# Shaping a nanobody against a bulb-type lectin domain

An aspartate on a loop of the target is the most distinctive residue of this site, and the starting nanobody gathers its CDR2 around it. The target is a bulb-type lectin domain-containing protein from Mucilaginibacter.

Target sequence: MRYTIDLNKITLANGYSIEFNYKIKKTLTVHDVVIIVIDPPYDVIYNYNVFAISLTGDFLWRIGEIGSYCWESDHCPYVEAIVNENHELVLFNWCDTAVIVNYQTGQVIRTYQTK

Starting nanobody: EVQLVESGGGLVQAGGSLRLSCVASGITVGNSILAWYRQPPGNERDWVATISGTSANYADSVKGRFTVSRDNAKNTLYLQMNSLEPEDTATYYCWDYSKDIWGQGTLVTVSS

Predicted complex (target, then binder):
Amino acid sequence: MRYTIDLNKITLANGYSIEFNYKIKKTLTVHDVVIIVIDPPYDVIYNYNVFAISLTGDFLWRIGEIGSYCWESDHCPYVEAIVNENHELVLFNWCDTAVIVNYQTGQVIRTYQTK
Amino acid sequence: EVQLVESGGGLVQAGGSLRLSCVASGITVGNSILAWYRQPPGNERDWVATISGTSANYADSVKGRFTVSRDNAKNTLYLQMNSLEPEDTATYYCWDYSKDIWGQGTLVTVSS
């Protein structure tokens, strides 16, 4: 087991731990990068809710703004992360947008609507 | 309640050194993703350095001159700034990525 999750806390195999504002909803490991999706409360706007760290706890990136389809004032947190058939990291937000992201840098490569 | 309080800013001559402190309460600096940002007069906040896990990362403009560190016993984040230049003049802020909390800032002025 390369890490453990306890509510809002991730503890890595080297004993290093990081605590977030809200519960961790999902994690996904892409090679040596841990993708962390945070679960904000319904009454909080927290749309940049995806973080990436190394297996030793080093910060790599946090998801940023994706353009005009996801407004800062809308409740559009990410709810899912997968690796697709083309080996790309895909994040899905609550507002029907899929975001393809460079897993090493967090750079948004492209987006598409899922409806 | 989480609070970050910066200190150690002041007036320093070019080529000089200064150490900034960010004292945290309500979080544990050893369990946090922490960063220094700076805001030059009339400009936006620029990223300076981040520390998490076993290492730190630095903006190209400060590599080799600035060092970020933590003292877990004092729950304090530090920024050691060496070889200061007038372009380093800014208000320096500490920030907790995982808690979305900013400090109040401390002003650094580098004179020629």
């Amino acid at each position: 087991m390369r890490y453990t999750i306890d509510l809002n806390k991730i503890t890595l195999a080297n004993g290093y731990s990081i605590e977030f504002n809200y519960k961790i909803k999902k994690t996904l490991t892409v090679h040596d990068v841990v993708i962390i999706v945070i679960d904000p409360p319904y009454d909080v706007i927290y749309n940049y809710n995806v973080f990436a760290i190394s297996l030793t706890g080093d910060f790599l990136w946090r998801i940023g703004e994706i353009g005009s389809y996801c407004w800062e004032s809308d409740h559009c947190p990410y709810v899912e992360a997968i690796v697709n058939e083309n080996h790309e990291l895909v994040l899905f937000n609550w507002c029907d947008t899929a975001v393809i992201v460079n897993y090493q840098t967090g750079q948004v490569i492209r987006t598409y609507q899922t409806k | 309640e989480v609070q970050l309080v910066e200190s150690g800013g002041g007036l320093v001559q070019a080529g000089g050194s200064l150490r900034l402190s960010c004292v945290a309460s309500g979080i544990t600096v050893g369990n946090s993703i922490l960063a220094w940002y700076r805001q030059p007069p009339g400009n936006e906040r620029d990223w300076v350095a981040t520390i998490s896990g076993t290492s730190a990362n630095y903006a190209d403009s400060v590599k080799g001159r600035f060092t970020v560190s933590r003292d877990n016993a004092k729950n304090t984040l530090y920024l050691q700034m060496n070889s200061l230049e007038p372009e380093d003049t800014a208000t320096y802020y500490c920030w907790d990525y995982s808690k979305d909390i900013w400090g109040q800032g401390t002003l650094v002025t580098v004179s020629s």

Both chains are numbered sequentially, without an antibody numbering scheme. Nothing here is measured in a lab: the structures and the effect of every substitution are computed.

That aspartate is the target's D58, and next to it F59 meets side chains from all three CDRs. The binder's CDR1 lies along the target strand from Y16 to E19, while CDR3 reaches F20, N21 and R62. Every substitution is made in the binder, starting from the best design so far, which we call the parent.

## Trial 1: G53H and S98V

In CDR2, the backbone of G53 hydrogen-bonds to the target's Y16 and G57. In CDR3, S98 rests against F20 and bonds to the main chain of E19 and N21. Carrying G53H and S98V, the predicted complex appears more stable than the starting one, and this design becomes the parent.

H53 lies against Y16 and G57 and bonds to the target's T56 backbone and to D58. V98 trades the serine's hydrogen bonds for nonpolar contact with I18 and F20. Both plausibly bury more surface, but their contributions cannot be separated.

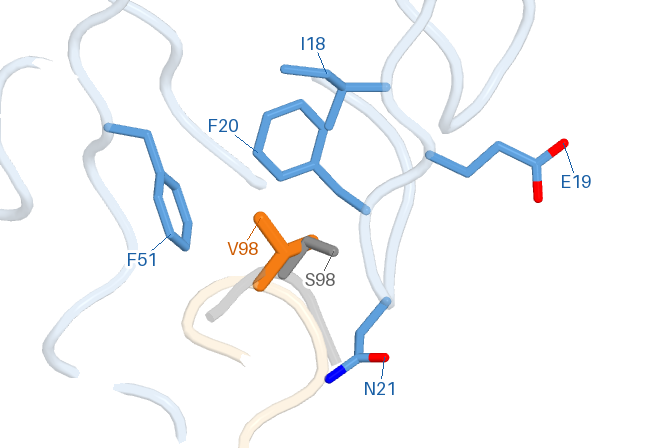
S98V beside the target's I18, E19, F20, N21 and F51, with the old side chain gray, the new one orange and target residues blue. Each close-up shows one of several predicted models, with close polar atoms joined by dashes; some don't hold up in repeat predictions, and the text doesn't count them.

## Trial 2: S55G

S55 in CDR2 holds the target's D58 through both its hydroxyl and its backbone. Following S55G, the target is expected to be bound far worse than by the parent, so serine stays.

No reliable docked structure emerges. Glycine removes a hydrogen-bond donor and loosens the loop, and either effect could weaken the hold on the carboxylate.

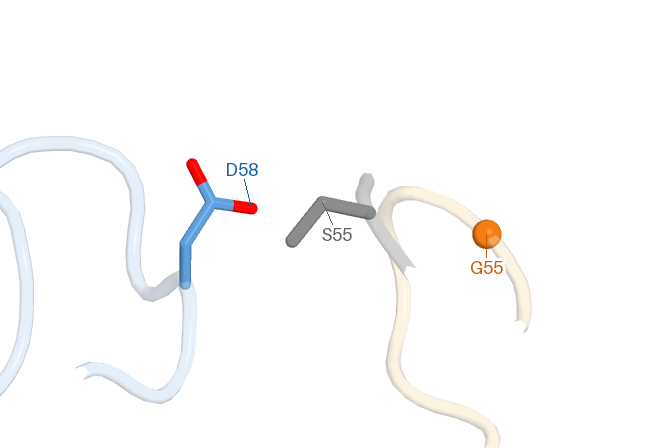
S55G and the target's D58.

## Trial 3: V98I

V98 sits against the target's I18 and F20. With V98I in place, the binder is predicted to match the parent, which is retained.

Isoleucine also reaches F51, and its backbone bonds to N21. The extra carbon evidently fits this hydrophobic patch, though the added contacts bring no clear benefit in this parent.

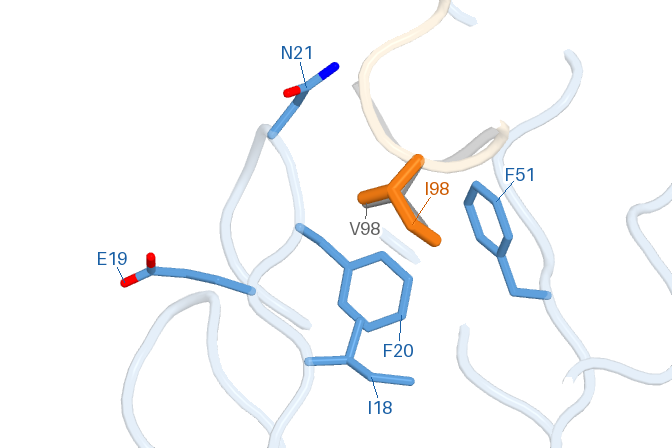
V98I among the target's I18, E19, F20, N21 and F51.

## Trial 4: I33R

I33 in CDR1 leans on the ring of the target's F59. As a result of I33R, much of the predicted affinity is lost, and the substitution is dropped.

The binder can no longer be placed with confidence. A long, charged side chain probably has trouble staying solvated in a spot suited to a compact hydrocarbon.

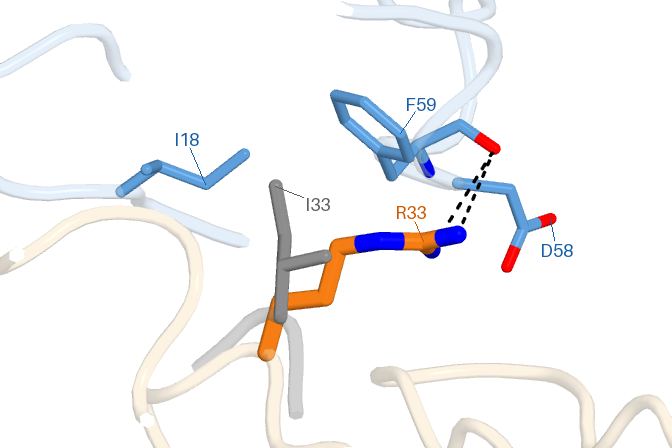
I33R near the target's I18, D58 and F59.

## Trial 5: K99R

In the parent, K99 of CDR3 makes a backbone hydrogen bond to the target's N21. K99R is predicted to strengthen binding, and it is carried forward.

The arginine lies against N21, which the binder's V98 now touches too. In CDR1, N31 regains a main-chain bond with the target's E19. Since the charge is unchanged, the benefit may come from the longer reach and flat guanidinium group.

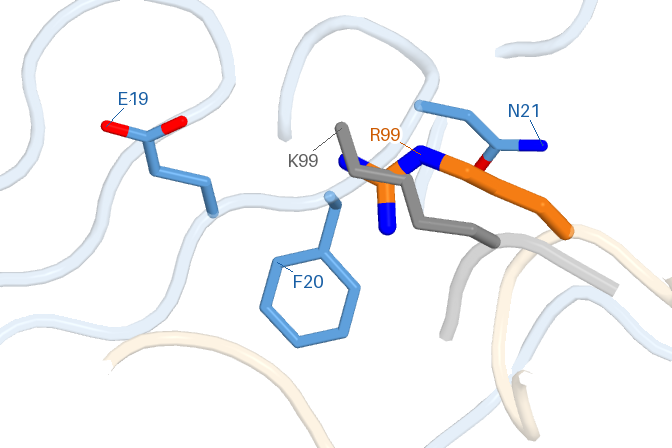
K99R beside the target's E19, F20 and N21.

## Trial 6: H53W and R99V

H53 touches the target's Y16, T56, G57 and D58, while R99 covers N21. Once H53W and R99V are made, the modelled interaction is severely undermined, and neither is kept.

There is no trustworthy structure to inspect. The indole may be too bulky, or valine too short to stand in for arginine. Either or both could be responsible.

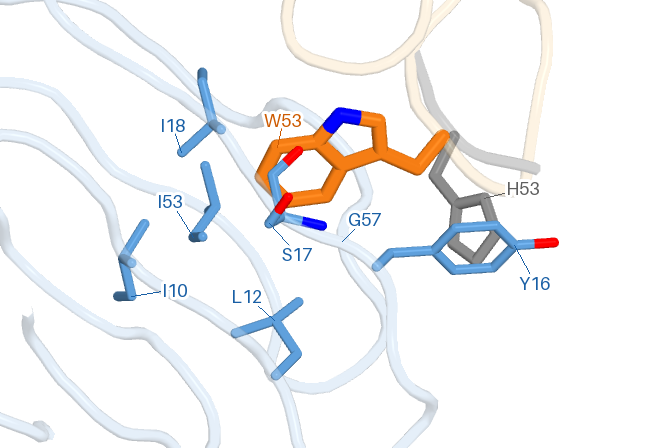
H53W with the target's I10, L12, Y16, S17, I18, I53 and G57.

## Trial 7: S32T

S32 in CDR1 only grazes the target's Y16. Carrying S32T, the computed complex appears less stable than the parent's, so serine remains.

Threonine is just as marginal a contact, but the binder's V98 loses touch with N21 and F51, and N31 rearranges against S17. The effect looks indirect, perhaps because a β-branched residue alters the shape of CDR1.

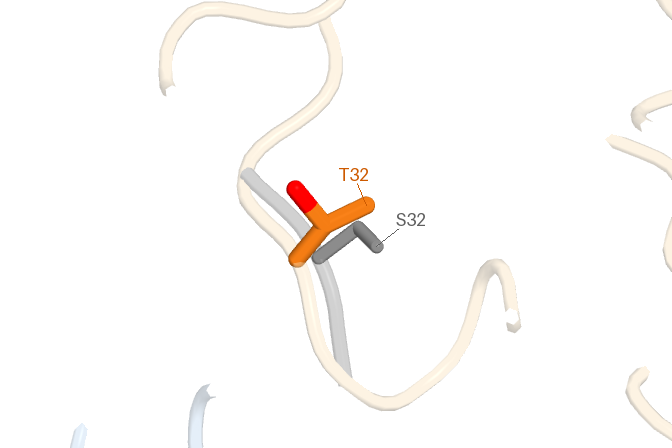
S32T, with no target residue near enough to be drawn.

## Trial 8: R99N

R99 rests on the target's N21. Following R99N, the target is predicted to be bound much worse, and the parent stands.

Asparagine scarcely reaches N21, and the main-chain bond between the binder's N31 and the target's E19 disappears. This position seems to need length, and possibly positive charge. A short residue here could therefore account for trial 6, although that does not clear the tryptophan.

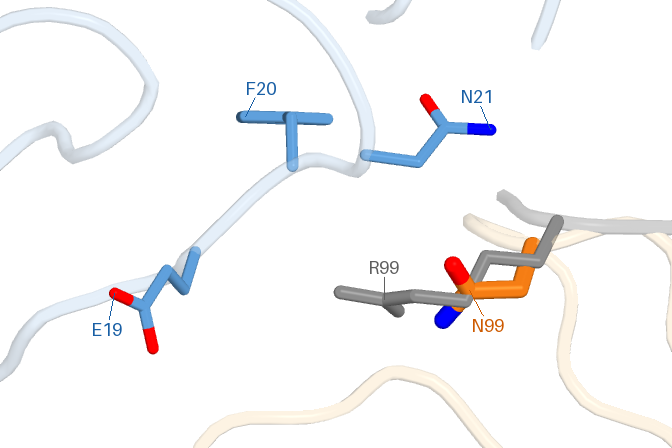
R99N beside the target's E19, F20 and N21.

## Trial 9: D100T

D100 in CDR3 forms a salt bridge with the target's R62. With D100T in place, the binder is expected to perform about as well as the parent, which keeps its aspartate.

Threonine makes only a glancing contact with R62, so the bridge appears dispensable. Ion pairs at the edge of an interface often contribute little because water competes for both partners.

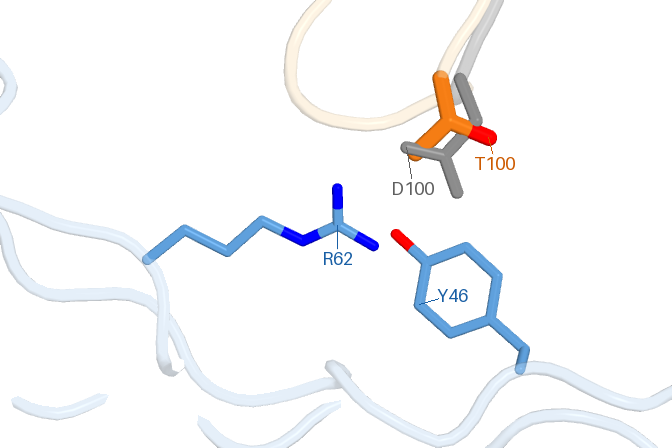
D100T with the target's Y46 and R62.

## Trial 10: S55M and Y97F

S55 bonds twice to the target's D58. Y97 in CDR3 lies against F59, with its backbone bonded to R62. As a result of S55M and Y97F, predicted affinity falls, and the pair is set aside.

F97 preserves the tyrosine's contacts and also rests on R62. M55 touches D58 and keeps the backbone bond but loses the side-chain one. That loss is the likelier cause given S55G, though neither substitution is tested alone.

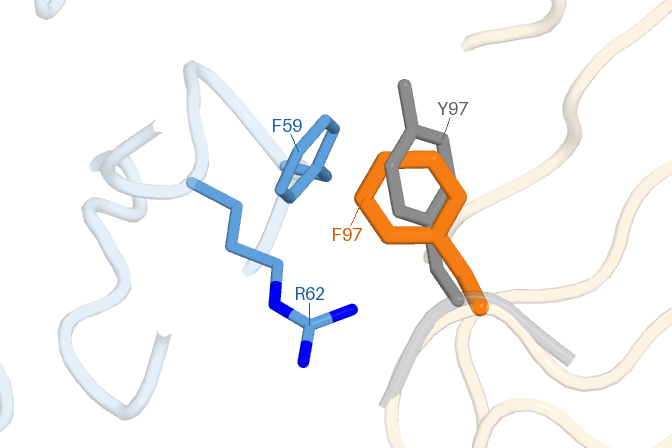
Y97F against the target's F59 and R62.

## Trial 11: I33L

I33 contacts the target's F59. I33L is predicted to leave binding essentially unchanged, so the parent stays.

Leucine keeps F59 and adds I18. Meanwhile the binder's S52 loses its bond to D58 and its packing with F59, and H53 lets go of T56. Gains and losses may cancel, and the position appears to accept either aliphatic shape.

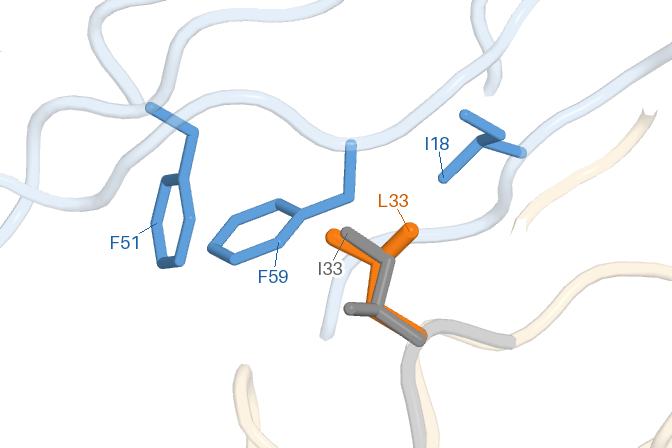
I33L among the target's I18, F51 and F59.

## Trial 12: I33V and S55D

I33 sits on the target's F59, and S55 hydrogen-bonds to D58. Once I33V and S55D are made, the predicted interaction is greatly weakened, and both are discarded.

Valine still touches F59. D55 keeps the backbone bond, but puts its carboxylate close to that of D58 in place of a hydroxyl. Repulsion is the natural suspect, although the smaller valine may contribute.

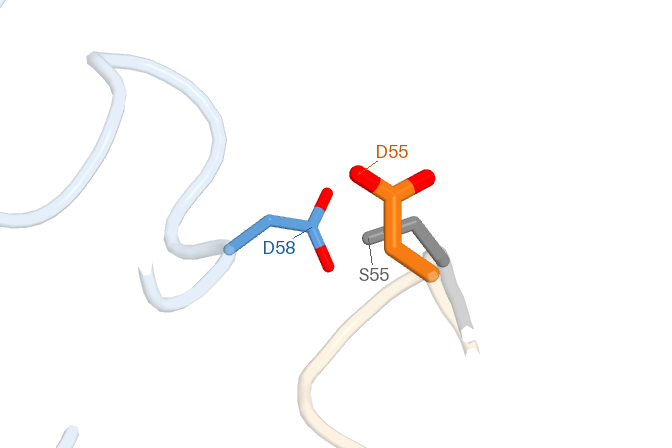
S55D next to the target's D58.

## Trial 13: T54W

T54 in CDR2 bonds to the target's D58 through both its hydroxyl and its backbone. Carrying T54W, the modelled complex appears far less stable than the parent's, and threonine is retained.

Tryptophan merely brushes T56 and D58. Both hydrogen bonds are gone, as is the one from neighbouring H53 to the target's T56. The large ring probably cannot fit the close arrangement of donors around the carboxylate.

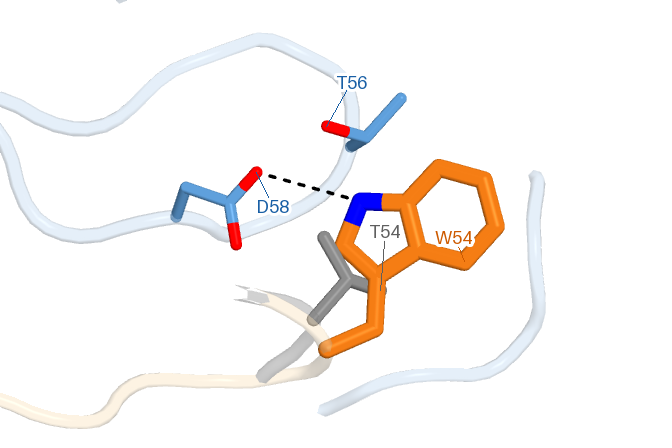
T54W near the target's T56 and D58.

## Trial 14: T50P

T50, leading into CDR2, has only faint contact with the target's F59. Following T50P, the target is expected to be bound worse than by the parent, which remains unchanged.

Proline makes no consistent target contact. The binder's I33 picks up I18, but S52 and N31 lose their bonds to the backbones of F59 and S17, respectively. Lacking an amide hydrogen, proline may distort the strand that supports CDR2.

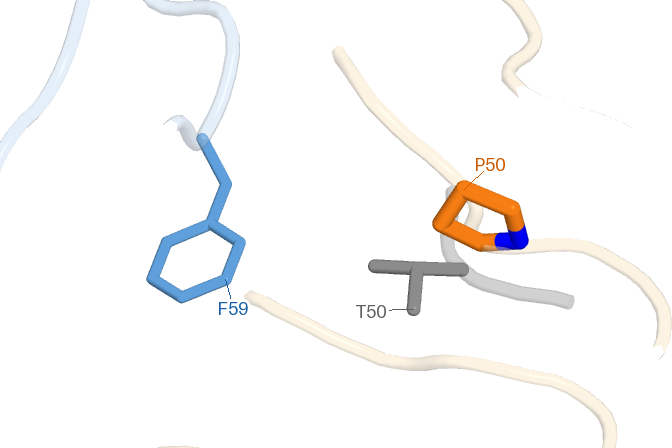
T50P and the target's F59.

## Trial 15: V98I

With arginine now beside it, V98 touches the target's F20, N21 and F51, and its backbone bonds to Y46. With V98I in place, the binder is predicted to outperform the parent, and it becomes the new one.

Isoleucine has exactly the same partners, so the contacts do not explain the gain, though it may fill the space more snugly. The same substitution was neutral in trial 3, and the two parents differ only by K99R. This suggests that the value of position 98 depends on its neighbour.

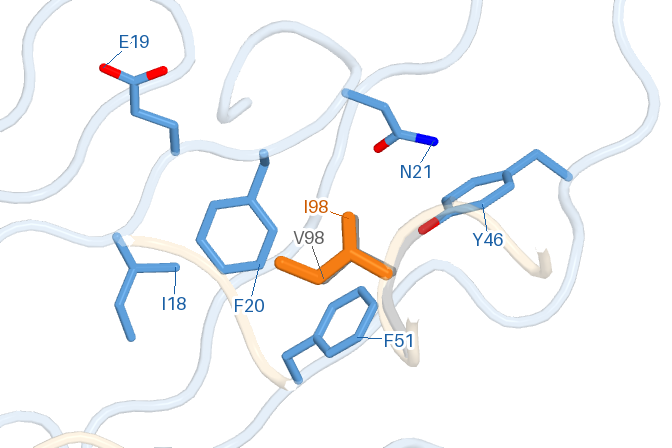
V98I among the target's I18, E19, F20, N21, Y46 and F51.

## Trial 16: H53Y

H53 lies against the target's Y16 and G57 and bonds to T56 and D58. As a result of H53Y, predicted affinity is neither gained nor lost to any clear degree, and histidine stays.

Tyrosine keeps the Y16 contact and the backbone bond to D58, and now rests on D58 while giving up G57 and T56. A single aromatic ring against Y16 may matter more than the particular bond histidine makes.

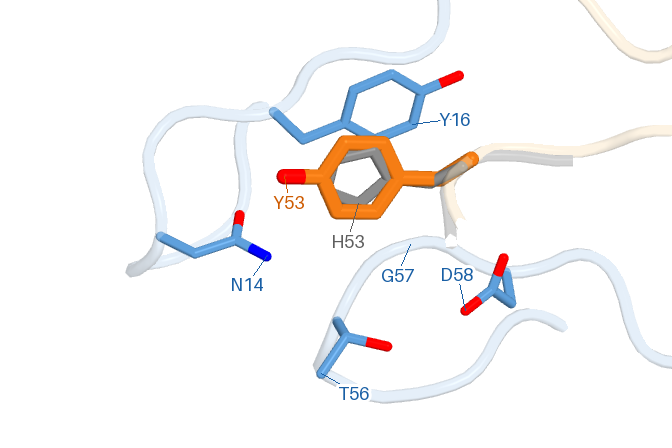
H53Y with the target's N14, Y16, T56, G57 and D58.

## What this target wants from a binder

The best design comes from trial 15 and differs from the start by G53H, S98I and K99R. It is predicted to bind far better than the starting nanobody, with a confidently modelled interface.

Final nanobody: EVQLVESGGGLVQAGGSLRLSCVASGITVGNSILAWYRQPPGNERDWVATISHTSANYADSVKGRFTVSRDNAKNTLYLQMNSLEPEDTATYYCWDYIRDIWGQGTLVTVSS

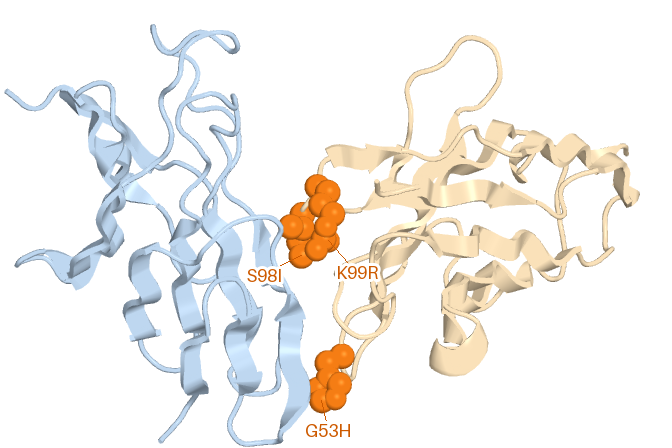
The whole final complex, with the target pale blue, the binder pale orange and the side chains that differ from the start as orange spheres.

The predictions favor small hydroxyl residues at binder positions 54 and 55, joined by S52 in hydrogen-bonding to the target's D58. At 53, histidine or tyrosine suits the target's Y16. The target's F59 pairs well with isoleucine or leucine at 33, alongside the ring of Y97. In CDR3, the preferred combination is isoleucine at 98, against F20 and F51, with arginine at 99, against N21. The salt bridge from position 100 to R62 appears optional.

The predictions disfavor removing the hydroxyls around the target's D58, and probably placing another acid beside it. They also argue against arginine at binder position 33 and a short side chain at 99. Finally, S32 and T50 hardly touch the target, yet threonine at 32 and proline at 50 each weaken predicted binding, probably by disturbing the loops that carry the interface.